User: The target is UPF0102 protein GCWU000321_00537, from Veillonellaceae.

Target sequence: MGNTAFGRMGEDRACLYLEEKGMTLVTRNFRCKHGEIDLIMKDGSVFVFIEVKTRRSRLYGEPIEAVTVYKQRHIRYTAEVFLLARHLHDVRIRFDVVEVMMAPGRAVRLRHTRNAF

Starting minibinder sequence: MDFDEKYGDAFSDFSPEEKEKFLEAIDEIWEELRKKGEIPQSEFLKELRARAPEQLDKFIKFIKENQ

In silico complex, binder last:
């Protein structure tokens, strides 16, 4: 399975998981020149900007991988592009991470971190 | 639709120094506000205008002109 298809499968699983928890999809893969947001969803009235990290496995004892400061910066301003373009001024926002672990012969595992950065 | 073509490069009229100042302001405000949980976008914009008014005006103008 190629890396692009693998990543899209991870995003699909993250979206389904979050929808099952009551969130609704606004858009996927929102891009501007200097950044991209994997999922934009609503949790009630809150706009949630989500980074999806897809992995084939997690090694024993491996810590949760943080979104780099550089990537956080790019996600944040891309979110501002989205909000301003849609005239969303009277809303609340947050940034979440969803980790998706997909390995052959194993059940898919997800970890949702709210307010991750 | 290709969002890159619609919105283009919001920083195209920024010098590298202006872009860094704007991004640093965003980072600083976010770090202050996220301690309270979910962030009101209106409060974020108010703080950004206080710290980088000219850069915010350029950013908003670009987005409006490319809608």
């Amino acid at each position: 399975m190629g890396n692009t298809a693998f990543g899209r499968m991870g995003e699909d699983r993250a979206c389904l998981y979050l929808e099952e928890k009551g969130m609704t999809l606004v858009t996927r893969n929102f891009r501007c020149k200097h950044g991209e947001i994997d999922l934009i969803m609503k949790d009630g009235s809150v706009f949630v900007f989500i980074e999806v990290k897809t992995r084939r496995s997690r090694l024993y004892g491996e810590p949760i991988e943080a979104v780099t400061v550089y990537k956080q910066r790019h996600i944040r301003y891309t979110a501002e592009v989205f909000l301003l373009a849609r005239h969303l001024h009277d809303v609340r926002i947050r940034f979440d991470v969803v980790e998706v672990m997909m390995a052959p012969g194993r059940a898919v595992r997800l970890r949702h971190t709210r307010n991750a950065f | 639709m290709d969002f890159d073509e619609k919105y283009g490069d919001a920083f195209s009229d920024f010098s590298p120094e202006e872009k860094e100042k704007f991004l640093e302001a965003i980072d600083e405000i976010w770090e202050e506000l996220r301690k309270k949980g979910e962030i009101p976008q209106s409060e974020f914009l108010k703080e950004l205008r206080a710290r980088a008014p000219e850069q915010l005006d350029k950013f908003i103008k670009f987005i409006k002109e490319n809608q």

Expert: All structures and binding outcomes here come from computation rather than measurement.

User: Would F11L+E20D in the binder be worth keeping for binding purposes?

Expert: Not especially; predicted binding barely changes, so the starting design remains the parent sequence. Leucine at 11 rests against the target's H34 and Y77, as phenylalanine does. The shorter D20 loses the salt bridge to the target's R73, which suggests that this bridge is dispensable.

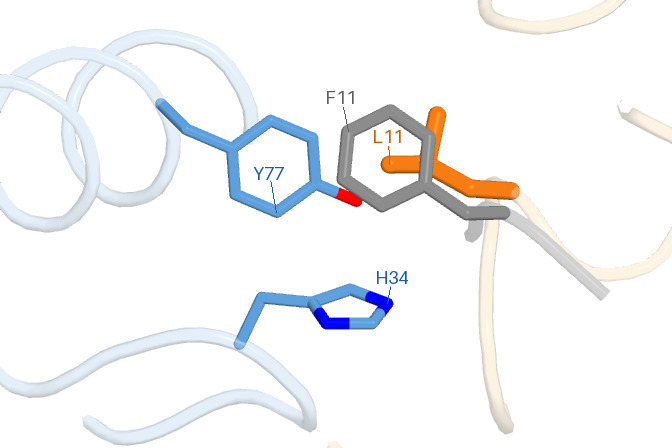
F11L, with the old side chain in gray, the new one in orange, and target residues H34 and Y77 in blue. The close-ups each come from a single predicted structure, whose polar contacts are dashed; the discussion ignores those that don't recur across predictions.

User: After E31D, how well does this binder bind?

Expert: Probably about as well as before, by prediction, and the mutation is not kept. This position in the binder's first helix forms a salt bridge with the target's R76, and aspartate still reaches it despite being a methylene shorter.

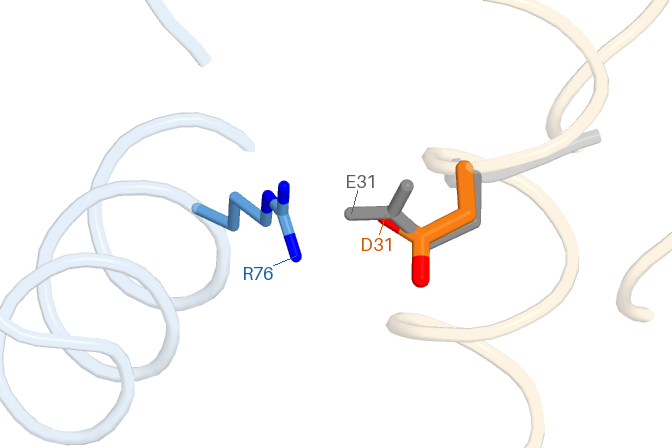
E31D beside the target's R76.

User: Is F3V+Q41R tolerated without loss of affinity?

Expert: No, predicted affinity falls sharply. In the parent sequence, F3 touches the target's F30, while Q41, in the second helix, hydrogen-bonds to the target's E80, lies against L83, H89 and V91, and pairs backbones with V91. The variant cannot be placed reliably on the target, so its contacts are unknown, and neither mutation can be blamed alone.

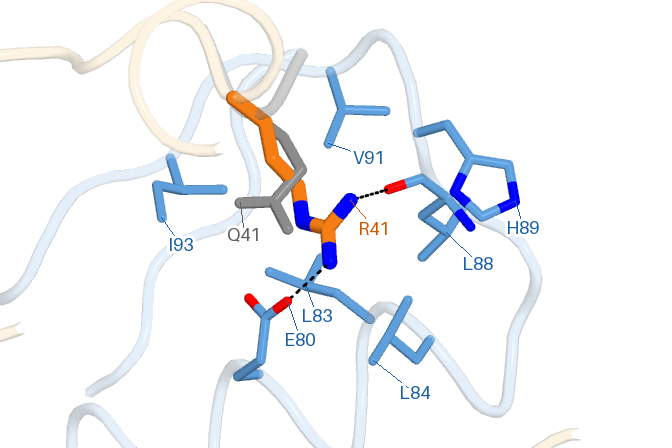
Q41R among target residues E80, L83, H89 and V91.

User: Is the effect of K19L on affinity positive, negative, or null?

Expert: Negative, as modelled. K19, in the first helix, only grazes the target's H34, whereas leucine settles against H34 and Y77. Other nonpolar contacts appear too, but the binder's D9 loses its contact with the target's K33 and its hydrogen bond to H34, and the binder's F11 leaves H34. Disturbing that loop may cost more than the new packing supplies.

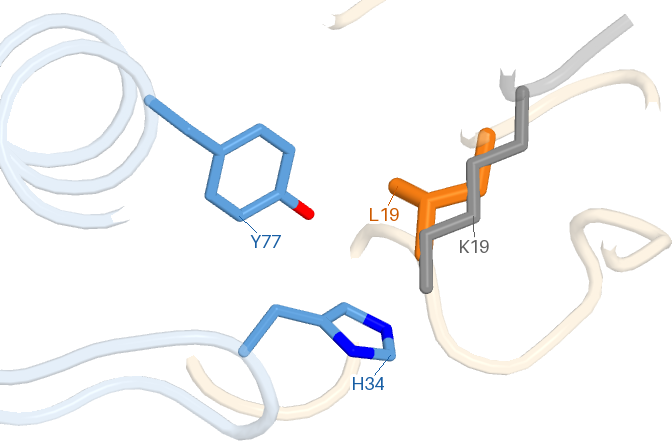
K19L with the target's H34 and Y77.

User: Would the D27E+Q41S variant be a stronger or a weaker candidate for binding the target?

Expert: Much weaker, the prediction suggests. D27, in the first helix, forms salt bridges with the target's R73 and R76. Glutamate keeps the charge but alters the reach, and serine is probably too short to replace Q41 against the target's E80 and L83. With no dependable model of the bound variant, either explanation is only an inference.

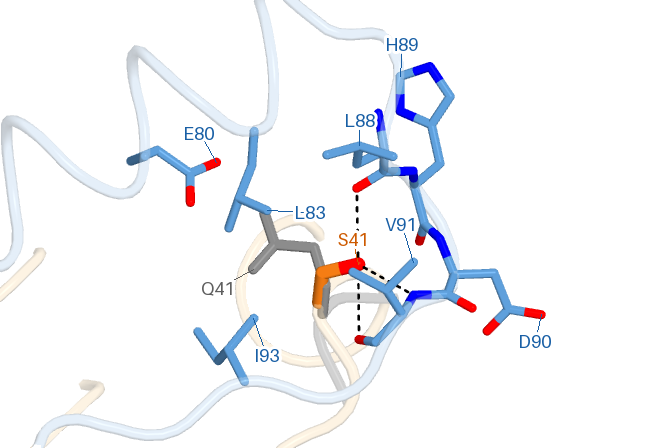
Q41S among target residues E80, L83, H89 and V91.

User: How would F11R change the binder's engagement with the target?

Expert: It weakens predicted engagement. The loop phenylalanine lies against the target's H34 and Y77, but arginine finds no lasting partner, and the binder's F3, Y7 and D9 also lose contacts. Since leucine is tolerated in F11L+E20D, the site seems to prefer a hydrophobic side chain, aromatic or otherwise.

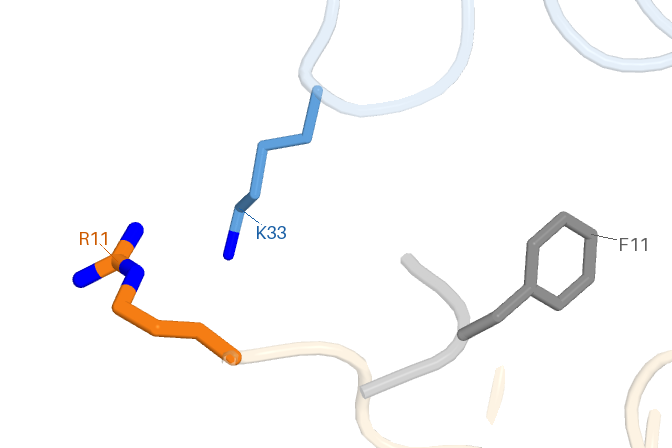
F11R near the target's K33, with the old binder superimposed on the new pose.

User: If I39V were adopted, would it be worth keeping?

Expert: Yes, predicted binding improves, and this variant becomes the parent sequence. Both residues make the same backbone hydrogen bond from a binder loop to I93, in a target strand. Nearby, the binder's R34 gains a hydrogen bond to the backbone of the target's F117. The smaller valine may let this region settle better, though its own contacts do not show why.

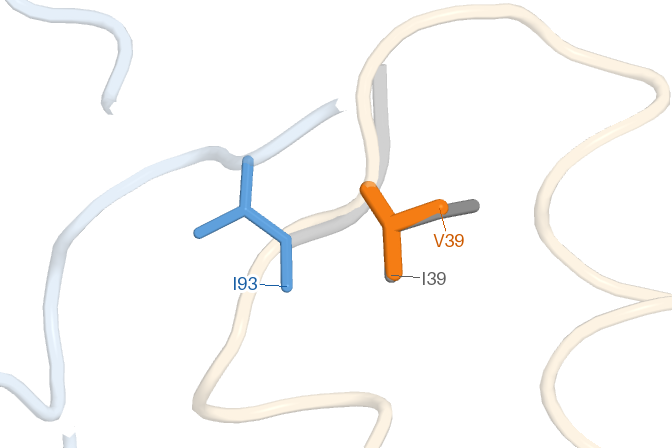
I39V beside the target's I93.

User: How well does the binder bind after R34E?

Expert: Far less well than the new parent sequence, according to the prediction. R34, in the first helix, leans on the target's F117 and hydrogen-bonds to the backbone of N115 and F117. Glutamate's side chain cannot donate such bonds, and it holds no stable contact. The binder's D27 and E31 also lose their salt bridges to the target's R76, so the disruption appears to spread along the helix.

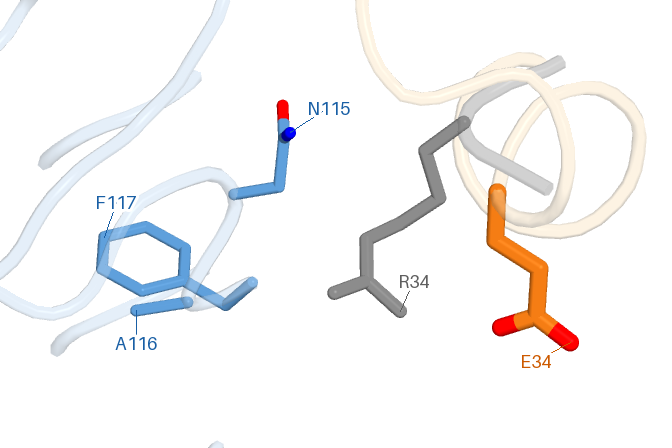
R34E with target residues N115, A116 and F117.

User: Is F59T tolerated without loss of affinity?

Expert: Yes, with computed affinity about unchanged, though it is not carried forward. F59, in the third helix, covers the target's Y77, V81 and L84, while threonine merely brushes Y77. The binder's F22 and I26 pick up packing against the target's Y77, which may compensate.

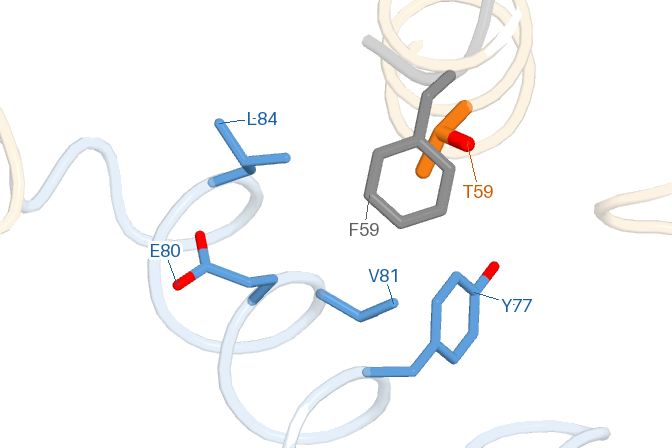
F59T facing target residues Y77, E80, V81 and L84.

User: Does E31Q have a positive, negative, or null effect on affinity?

Expert: Essentially null in the prediction, so the parent sequence stays. Neutral glutamine gives up the salt bridge and only skims the target's R76. The binder's D27 also pairs with that arginine, perhaps making a charge at 31 unnecessary.

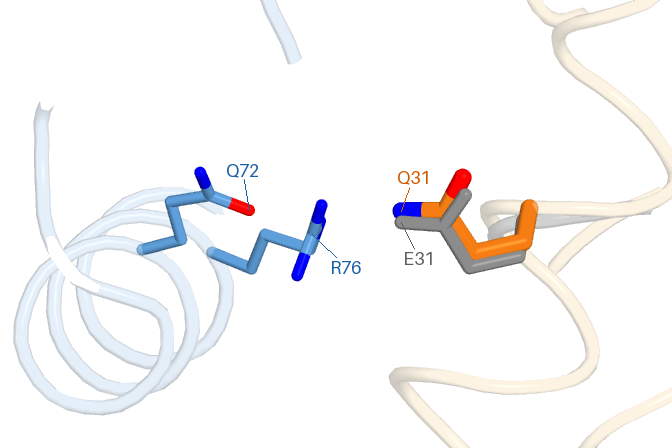
E31Q near the target's Q72 and R76.

User: Would F3E+D9Q make a stronger or a weaker candidate?

Expert: Weaker, by the computed result. Position 3 has no persistent target contact in either the current parent sequence or the variant. D9 rests on the target's K33 and H34 and hydrogen-bonds to H34, all of which glutamine loses. That points toward D9Q, although the pair does not isolate it.

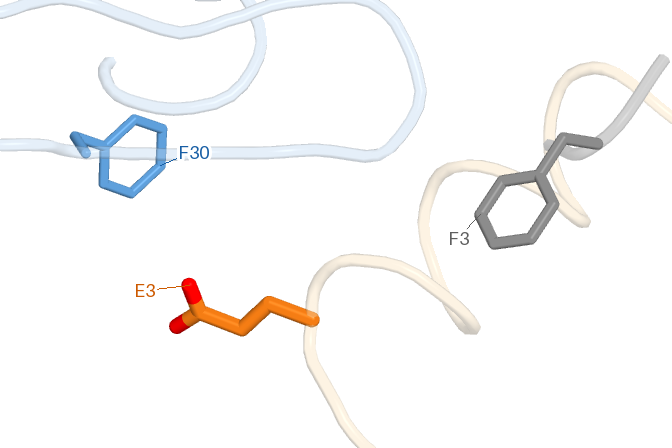
F3E near the target's F30, with the old binder superimposed on the new pose.

User: How would W30F in the binder change engagement?

Expert: It strengthens modelled engagement and joins I39V in the parent sequence. Tryptophan, in the first helix, sits against the target's R76, I93 and F95 and hydrogen-bonds to the F117 backbone. Phenylalanine loses that bond but keeps the packing and extends it to F117. The binder's E31 also gains packing against the target's R76, and the binder's R34 trades a hydrogen bond to the target's F117 for one to N115. The smaller ring may fit this largely hydrophobic patch more comfortably.

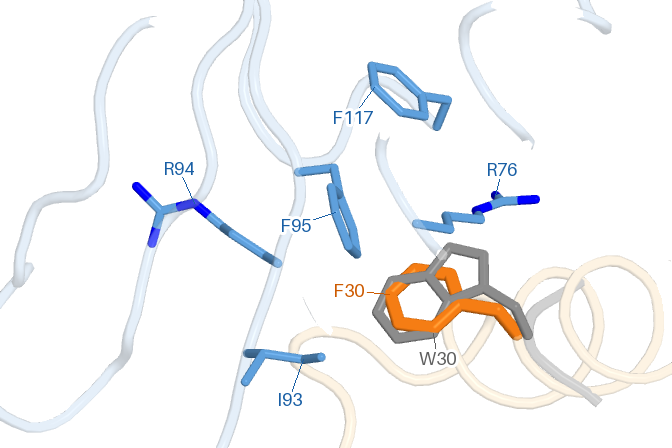
W30F among target residues R76, I93, F95 and F117.

User: Would E20W+Q41N be worth adopting?

Expert: No, predicted binding declines steeply. W20 loses the salt bridge to the target's R73. N41 keeps the backbone bond to the target's V91 and gains a hydrogen bond to the L88 backbone, but gives up E80 and the packing against L83, H89 and V91. The binder's L45 and I60 also leave the target's L84. The R73 bridge appears dispensable in F11L+E20D, so shortening Q41 is the likelier cause, though the bulky tryptophan may contribute.

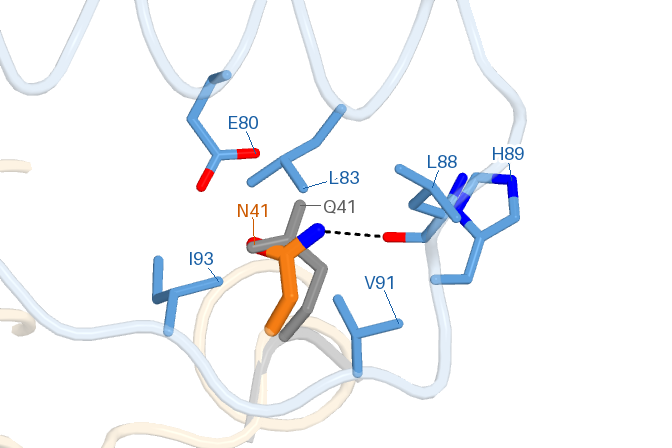
Q41N with target residues E80, L83, L88, H89 and V91.

User: After Q55E, how well does it bind?

Expert: It is expected to bind about as well as before, and the parent sequence is unchanged. Neither side chain at this third-helix position keeps in contact with the target, so the added charge has no evident partner there.

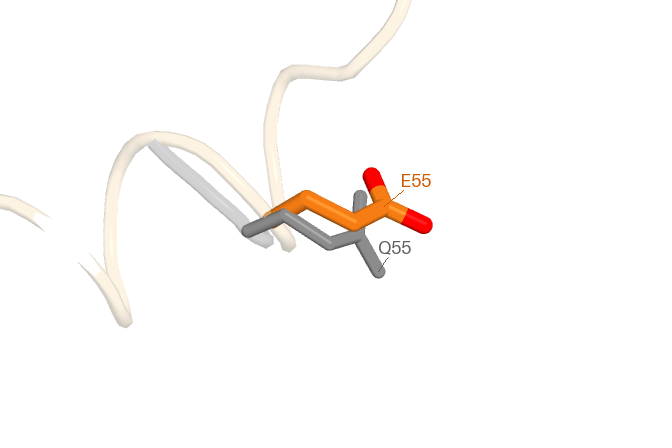
Q55E, with no target residue close enough to be drawn.

User: Can the binder take E31R+R34E without losing affinity?

Expert: No, a large loss is predicted, and no trustworthy bound arrangement emerges. The swap preserves net charge, but it would put a positive residue beside the target's R76 and remove the arginine that holds the target's N115 and F117. R34E is already very damaging alone, and the opposite change at 31 does not rescue it.

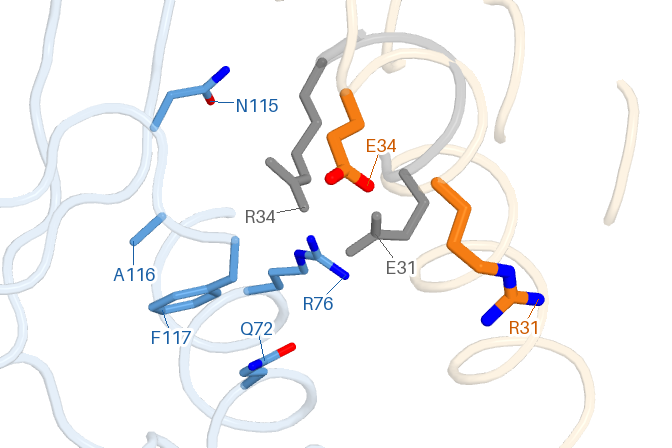
E31R+R34E superimposed on the earlier design's pose, with target residues R76, N115 and F117.

User: Is the effect of E20L+D27S positive, negative, or null?

Expert: About null for predicted affinity, and the pair is not kept. L20 and S27 lose the acids' salt bridges to the target's R73 and, for position 27, R76, leaving only glancing contact. Exposed salt bridges often contribute little because water competes for the charges, and new packing of the binder's I26 against the target's R76 may offset the loss.

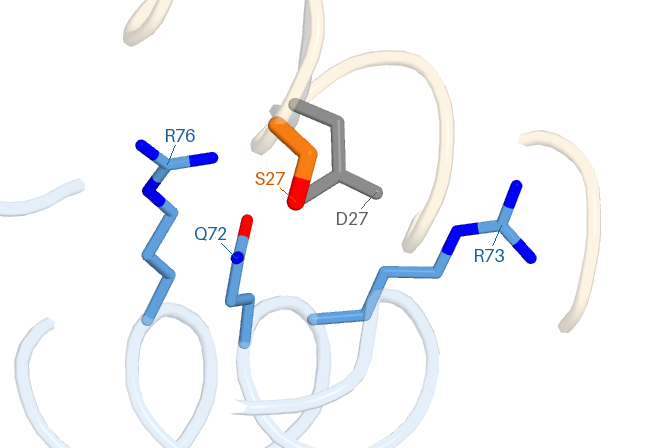
D27S with target residues Q72, R73 and R76.

User: Is the V39W variant a stronger or a weaker candidate for binding?

Expert: Far weaker, as predicted. Tryptophan retains the backbone bond to the target's I93 and adds packing against I93 and F95. However, the binder's F30 loses contact with the target's I93 and F117. The large ring seems to compete with the binder's own phenylalanine for this patch, consistent with valine outperforming isoleucine here.

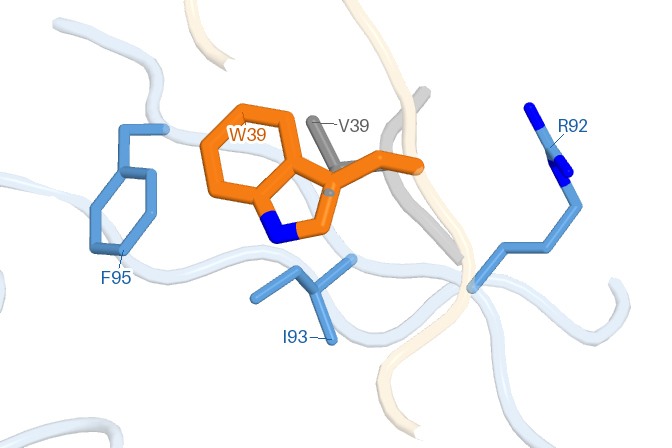
V39W beside target residues R92, I93 and F95.

User: What would A10P+E31D do to engagement with the target?

Expert: It strengthens predicted engagement, and both mutations enter the parent sequence. A10 lightly touches the target's Y77, and proline just as lightly touches C32 and Y77. D31 keeps the salt bridge to the target's R76 without glutamate's packing. Some packing elsewhere is lost, so the contacts do not explain the gain. E31D alone is neutral in the starting design, which hints that proline helps by stiffening the loop, but A10P is not tested alone.

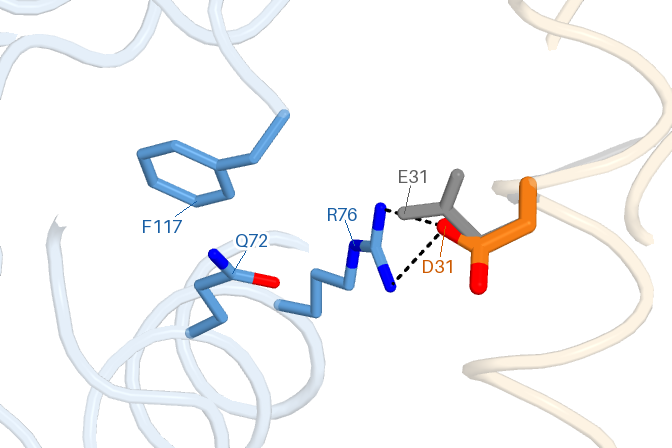
E31D with target residues Q72, R76 and F117.

User: Is I63K tolerated without loss of affinity?

Expert: No, modelled affinity is lost. I63, in the third helix, nestles against the target's V81, L84 and A85, whereas lysine retains only L84. The binder's L45 and I60 also come away from that leucine. New contacts near the binder's N-terminus do not make up the difference, and a charged residue probably suits this nonpolar helix face poorly.

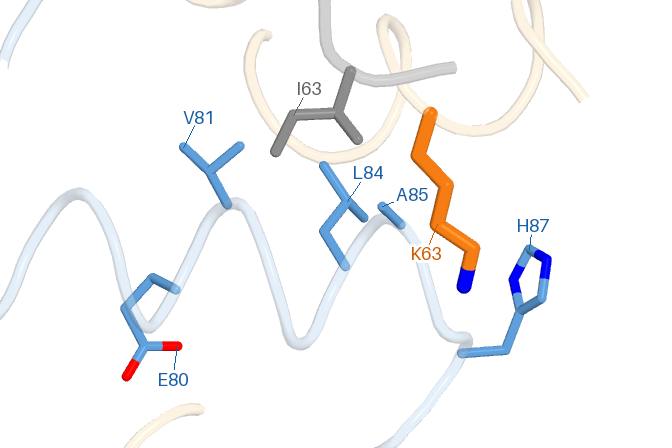
I63K facing target residues V81, L84 and A85.

User: Which design is best overall?

Expert: The one carrying A10P+W30F+E31D+I39V. It is predicted to bind far better than the starting design, with a confidently modelled interface.

Final sequence: MDFDEKYGDPFSDFSPEEKEKFLEAIDEIFDELRKKGEVPQSEFLKELRARAPEQLDKFIKFIKENQ

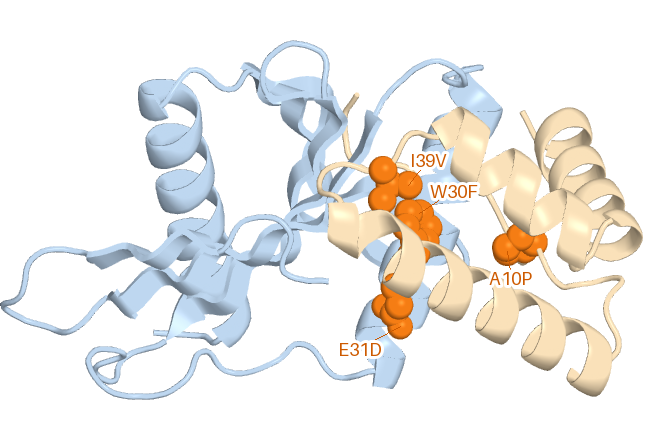
The whole final complex, with the target in pale blue, the binder in pale orange, and side chains that differ from the start as orange spheres.

User: What does this target want from a binder?

Expert: The predictions favor a close, uncrowded fit around the target's I93, F95 and F117. In the binder, that means phenylalanine over tryptophan at 30, a small valine at 39 where the backbones pair, and arginine at 34 to reach the target's N115 and F117. They also favor keeping the binder's Q41 against the target's E80, L83, H89 and V91, although each failed replacement comes with another mutation.

Hydrophobic side chains are preferred at binder position 11, against the target's Y77, and at 63, against its V81, L84 and A85. The binder's P10 and D31 are favored as a pair, and D9 seems worth retaining. Its acids at 20, 27 and 31 and its ring at 59 appear more forgiving.

The predictions argue against glutamate at binder position 34, bulk at 39, positive charge at 11 or 63, and leucine at 19. Extra hydrophobic contact appears not to pay when it displaces neighbors that already fit.